How does an antibody grip a surface made largely of small side chains? The site on this DUF5666 domain-containing protein from Streptomyces is a patch of strands and loops rich in threonine and alanine, where a binder must replace the water around polar groups with well-placed partners.

Target sequence: MTARQSLTEAVQRAASRAVAQEAPGWLIATVTATYADGTVDIATSRGPVEKVRRLKSYSTPAVGDMVKVDYNSDGNWIVAGSLATS

Starting antibody Fv: VH: QITLKESGPTLVKPTQTLTLTCTFSGFSLGLGRVGISWIRQPPGKALEWLALIFGLDGKSNNPSLKSRLTVTKDTSKNQVVLTMTNMDPVDTATYYCARFVSKIGFGYWGQGTLVTVSS VL: DIQMTQSPSSLSTSVGDRVTITCRASQGVGKLLAWYQQKPGKAPKLLIYEASKLQSGVASRFSGSGSGTDFTFTISSLQPEDVATYFCQQLGYTPLTFGQGTKLEIK

Predicted complex (target, then binder):
Amino acid sequence: MTARQSLTEAVQRAASRAVAQEAPGWLIATVTATYADGTVDIATSRGPVEKVRRLKSYSTPAVGDMVKVDYNSDGNWIVAGSLATS
Amino acid sequence: QITLKESGPTLVKPTQTLTLTCTFSGFSLGLGRVGISWIRQPPGKALEWLALIFGLDGKSNNPSLKSRLTVTKDTSKNQVVLTMTNMDPVDTATYYCARFVSKIGFGYWGQGTLVTVSS
Amino acid sequence: DIQMTQSPSSLSTSVGDRVTITCRASQGVGKLLAWYQQKPGKAPKLLIYEASKLQSGVASRFSGSGSGTDFTFTISSLQPEDVATYFCQQLGYTPLTFGQGTKLEIK
């Protein structure tokens, strides 16, 4: 195996790991702050995330709301909406 | 029945750290919209919200005081602890802990404890 | 921060009269507004939440209305035990903020 082939395989392995770590997903969080610019802070099982955008359909954000949060491989984090309380 | 009670020192000196404990009963900080908050009221002045803590360790502090405030909880003891560093005479106030519910506000309060900051 | 401004600062009126207190938020808070009663030496008591909903165990003579920036609290027929200071509080944005209060007295 040549030095160029070994480097190419190492770069390909690093890229595959980066893609896997950035896979789309979702989680449940608690809203901890609400801001006039339309963003919220959230507490997740992976730690706090500040100034997260929300969908317009989540129109009345409030501290203490339990929310579904979506994230994708492009680094977008979006609060999708609050969970029903009843 | 839901109860909350503040305990801790009533007199501290400037620069000292204040530690207050809220002991509560009749509810838990499980998953949901329920939290415990610290709120203070200087004599003759408006209430000032200090901090909130929720069951998933979600925390929210008043940004004007965030460098001085720490809120922690011990769910096995039904306690929430406020720590406030570098106390100053302007921090003299009655300190309350209160039960918070999202969108409702503060339905249950402790009796409050007056903390005086002076030499 | 959302500034909450109450009017009037104080009010003196007679038993049986209708009392109206207003609260204005510096930015719209939807219906995320609460009203509290506080008597001297006591913790506040929640009366109204979500602008117009009556808290359990609170007398029906208390009511609230409004949305956005302008809110009204009403006592339909003042009773002697209603002598207190009344506060609004917004819950729409952090930090959560309270009005400066309206002191209510009986003539």

All structures and effects here come from computational prediction, and none is measured. Numbering runs sequentially along each chain. Antibody residues carry VH or VL, and unmarked residues belong to the target. Each step mutates the parent sequence, meaning the best design so far.

## Step 1: VH R33E

VH Arg33, in CDR-H1, rests against Thr85. Reversing its charge is predicted to be harmless, and the parent sequence stays. The glutamate touches Met66 and makes a backbone hydrogen bond with Gly64, while VH Lys103 gains a salt bridge to Asp65, all without net benefit.

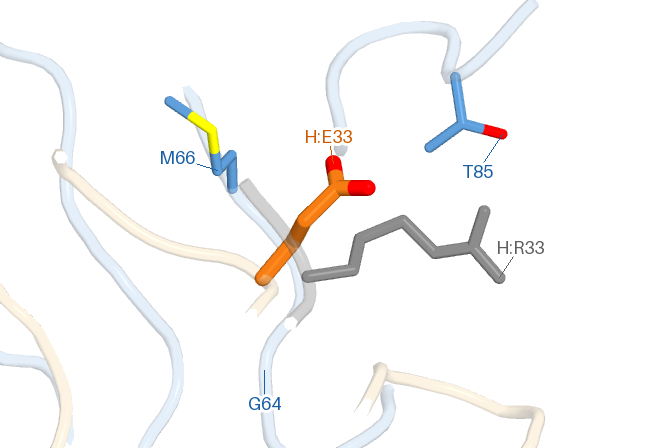
VH R33E beside Gly64, Met66 and Thr85, with the old side chain gray, the new one orange and target residues blue. The close-ups each come from a single predicted structure, whose polar contacts are dashed; only those that persist from model to model count as bonds in the text.

## Step 2: VH K59I and K103R

VH Lys59 in CDR-H2 only grazes Thr32, and VH Lys103 in CDR-H3 lies against Ala62. The predicted effect is positive, and both mutations enter the parent sequence. VH Ile59 remains peripheral. VH Arg103 keeps the Ala62 contact, adding a salt bridge to Asp65 and a hydrogen bond to the Thr60 backbone. Its broad guanidinium group plausibly reaches both partners more easily than lysine's amine.

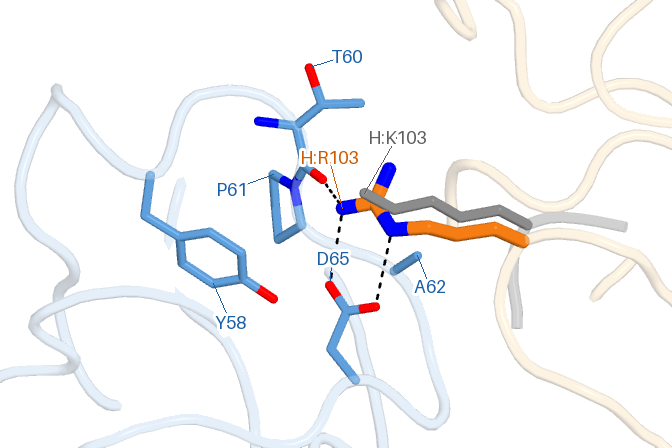
VH K103R with Thr60, Ala62 and Asp65.

## Step 3: VH R33N and VL Y93Q

VH Arg33 touches Thr85, while VL Tyr93 in CDR-L3 sits against Tyr35 and Ala36. The pair is computed to be neutral and is not kept. The asparagine only skims the target, but the glutamine preserves both tyrosine contacts, suggesting that an aromatic ring is dispensable there.

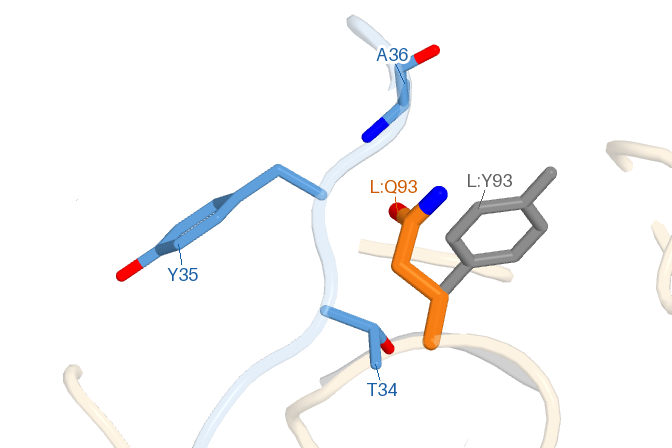
VL Y93Q with Thr34, Tyr35 and Ala36.

## Step 4: VH R33N and G58L

VH Arg33 leans on Thr85, and VH Gly58 in CDR-H2 brushes Thr32 and Ala43. This combination is predicted to be harmful and is dropped. The asparagine bonds to Gly64 backbone to backbone, and the leucine presses on Ala43. Since step 3 tolerates the asparagine, suspicion falls on leucine's bulk, though it is not tested alone.

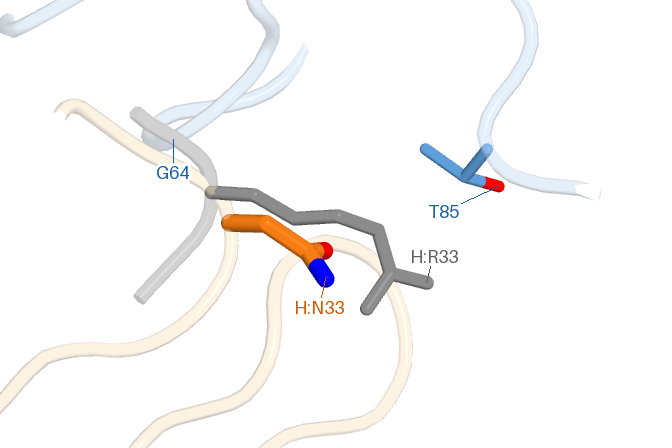
VH R33N with Gly64 and Thr85.

## Step 5: VH I59K

VH Ile59, which hardly reaches Thr32, returns to lysine. The predicted effect is negligible, so isoleucine stays. Lysine makes the same marginal contact, which points to VH K103R as the source of the gain in step 2.

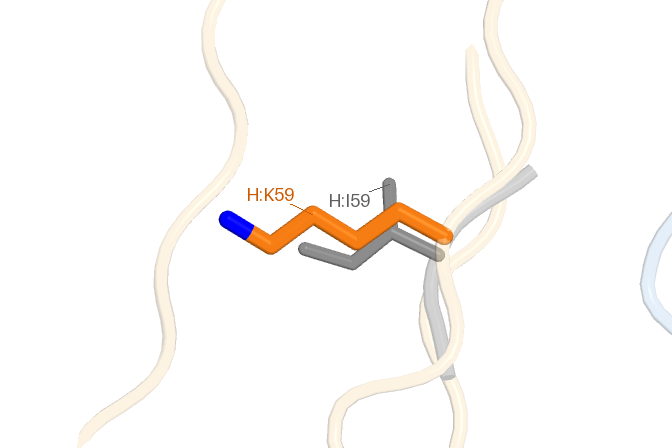
VH I59K, with no target residue near enough to draw.

## Step 6: VL T94W

VL Thr94 in CDR-L3 lies against Ala33 and makes several hydrogen bonds with Thr34. Tryptophan is computed to be unfavorable and is rejected. It keeps the bonds made by the antibody backbone and reaches Tyr35, but the hydroxyl's bond to the Thr34 backbone disappears, and VL Leu32 loses Thr60. Extra surface apparently cannot replace a small, well-placed polar group.

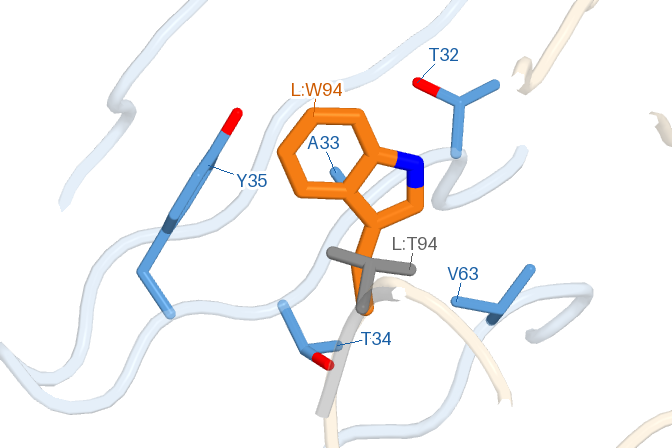
VL T94W with Ala33, Thr34, Tyr35 and Val63.

## Step 7: VH L31T

VH Leu31 in CDR-H1 has no lasting contact with the target. The mutation is predicted to be harmless, and the parent sequence is unchanged. Threonine finds no steady partner either, which probably explains the indifference.

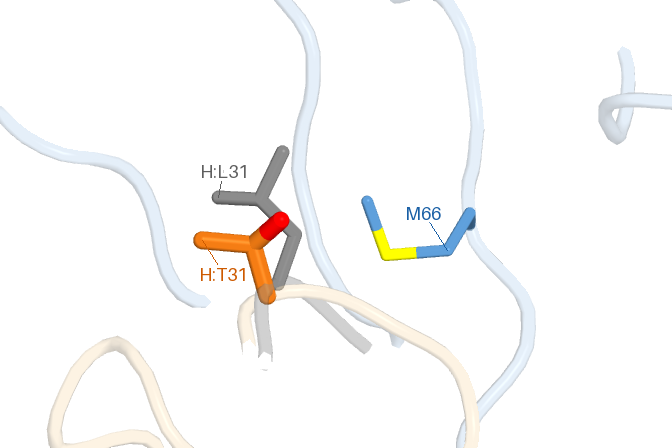
VH L31T near Met66.

## Step 8: VH R33H and VL T94W

Here VH Arg33 meets Thr85, and VL Thr94 holds Ala33 and Thr34. The predicted effect is negative, so neither mutation is kept. Histidine retains Thr85, tryptophan again forfeits a bond to the Thr34 backbone, and VH Phe100 leaves Val63. Given step 6, tryptophan could account for the decline.

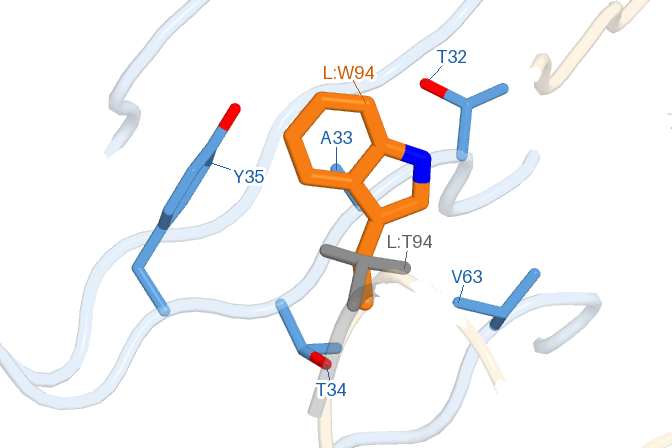
VL T94W beside Thr32, Ala33, Thr34 and Tyr35.

## Step 9: VH R33N and VL L32N

VH Arg33 contacts Thr85, and VL Leu32 in CDR-L1 covers Thr60 and Ala62. The pair is computed to be strongly unfavorable and is discarded. VH Asn33 still reaches Thr85, but VL Asn32 merely grazes Pro61, and VL Thr94 loses a hydrogen bond to Thr34. Lost nonpolar packing on the target loop is the likelier cause, although no variant isolates it.

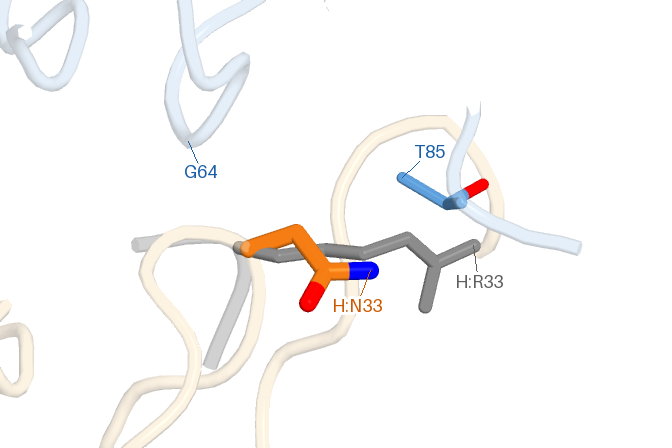
VH R33N near Gly64 and Thr85.

## Step 10: VH I59D and S102L

VH Ile59 skims Thr32, while VH Ser102 in CDR-H3 sits against Gly64. Together the mutations are predicted to be very harmful, and the parent sequence stands. No reliable binding arrangement emerges, so contacts cannot explain the loss. Crowding by leucine and the new negative charge are both possible causes.

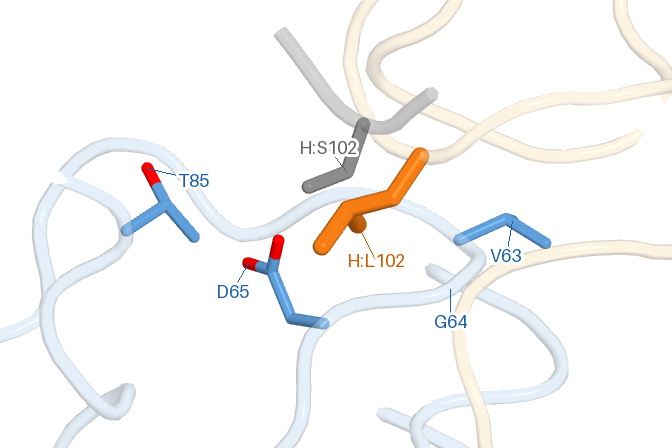
VH S102L with Val63, Gly64 and Asp65.

## Step 11: VH F54Q and VL Q27Y

VH Phe54 in CDR-H2 spans Thr30, Val63 and Gly64, whereas VL Gln27 in CDR-L1 scarcely meets Ala36. The predicted effect is strongly negative, and both mutations are dropped. VH Gln54 keeps only Thr30. VL Tyr27 settles on Ala36, but VL Tyr93 loses that contact and VL Thr94 loses its backbone pairing with Thr34. Removing a ring that bridges strand and loop seems costly, though either mutation may contribute.

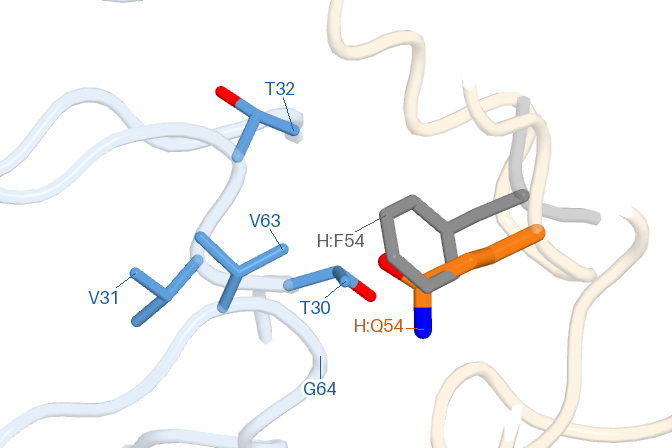
VH F54Q with Thr30, Val63 and Gly64.

## Step 12: VH G58A and VL G30T

VH Gly58 lightly touches Thr32 and Ala43, and VL Gly30 in CDR-L1 has no steady partner. The pair is predicted to be helpful and joins the parent sequence. The alanine now rests on Thr30 and the threonine on Thr60. Modest side chains may fill gaps where something larger, like the VH Leu58 of step 4, fits poorly. Their separate contributions are unknown.

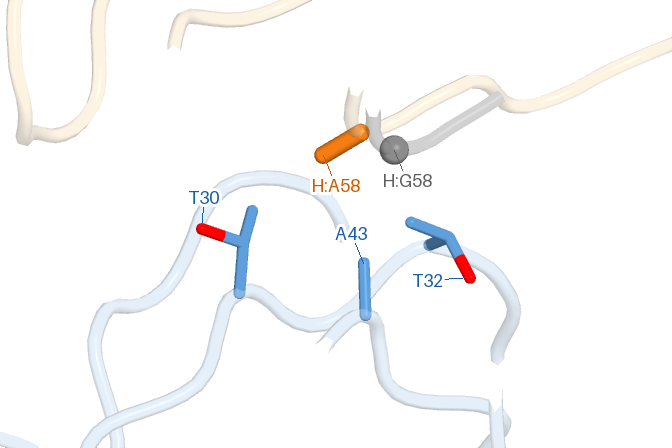
VH G58A with Thr30, Thr32 and Ala43.

## Step 13: VH S60A

VH Ser60 in CDR-H2 touches Thr32 and hydrogen-bonds to its backbone. Alanine is computed to be neutral, and serine stays. The packing survives without the bond, which perhaps only repays the cost of stripping water from the hydroxyl.

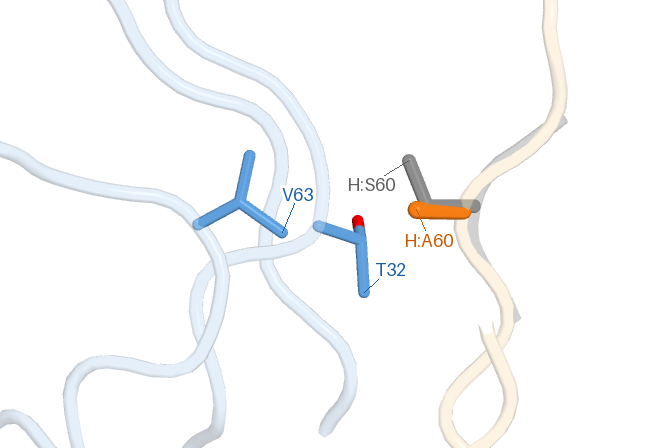
VH S60A with Thr32 and Val63.

## Step 14: VH L56G

VH Leu56 in CDR-H2 makes no persistent target contact. Glycine is computed to be favorable and is carried forward. It makes no steady contact either, but the VH Leu31 backbone gains a hydrogen bond to Thr30. The benefit looks indirect, with glycine possibly letting neighboring loops settle differently.

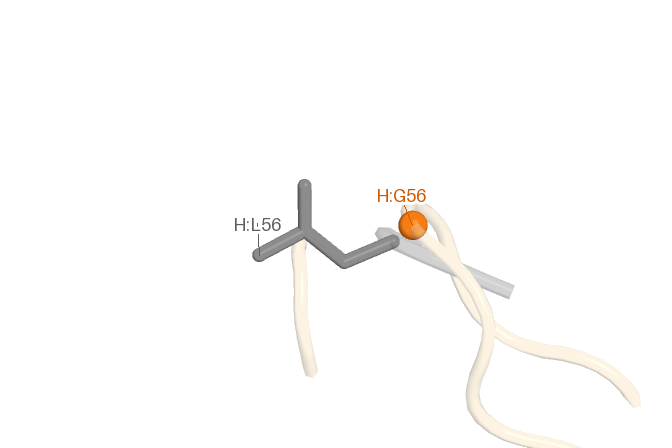
VH L56G, with no target residue close enough to show.

## Step 15: VH S60E and S102R

VH Ser60 bonds to the Thr32 backbone. VH Ser102 touches Gly64 and bonds to the backbones of Val63 and Asp65, as well as the Asp65 side chain. Replacing both is predicted to be very harmful, and the serines stay. The glutamate touches Thr32 and Ala33 but approaches the like-charged Asp41. The arginine gains a salt bridge to Asp65 and a bond to Thr85, yet gives up the backbone bonds, and VL Thr94 loses contacts too. Repulsion and crowding could both contribute.

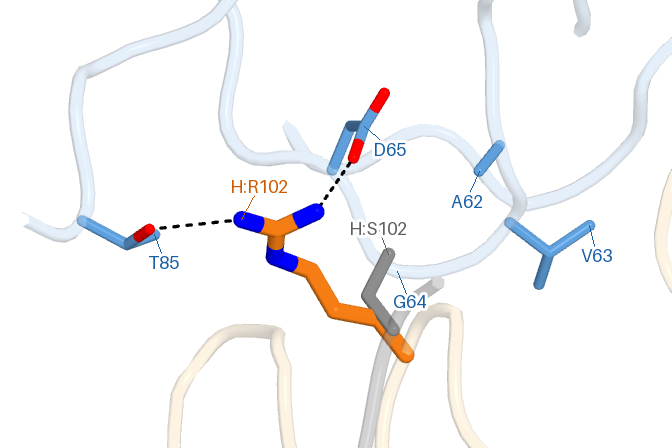
VH S102R with Val63, Gly64, Asp65 and Thr85.

## The resulting design

The best design carries VH L56G, G58A, K59I and K103R with VL G30T. Relative to the start, their combined predicted effect is strongly positive.

Final sequence: VH: QITLKESGPTLVKPTQTLTLTCTFSGFSLGLGRVGISWIRQPPGKALEWLALIFGGDAISNNPSLKSRLTVTKDTSKNQVVLTMTNMDPVDTATYYCARFVSRIGFGYWGQGTLVTVSS VL: DIQMTQSPSSLSTSVGDRVTITCRASQGVTKLLAWYQQKPGKAPKLLIYEASKLQSGVASRFSGSGSGTDFTFTISSLQPEDVATYFCQQLGYTPLTFGQGTKLEIK

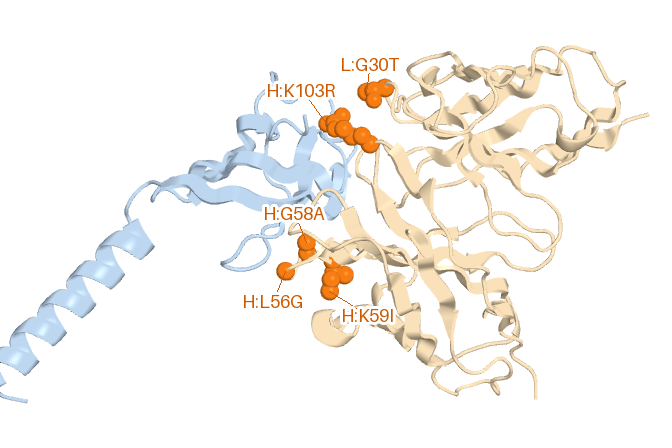
The final complex, with the target pale blue, the antibody pale orange and side chains that differ from the start as orange spheres.

The predictions favor a binder that satisfies the target's exposed backbone. That means threonine at VL 94 against Thr34, arginine at VH 103 linking Thr60 and Asp65, and probably a small hydroxyl at VH 102 beside Val63 and Asp65. Paired mutations suggest keeping an aromatic ring at VH 54 and a nonpolar side chain at VL 32, although the latter is not a steady contact in the final model. They also support small additions at VH 58 and VL 30. Glycine is preferred over leucine at VH 56, while VH 31, 33 and 59 and VL 93 tolerate some variation.

The predictions disfavor tryptophan at VL 94 and, less certainly, bulk at VH 58 or 102, polar amides at VH 54 or VL 32, and a negative charge at VH 60 near Asp41.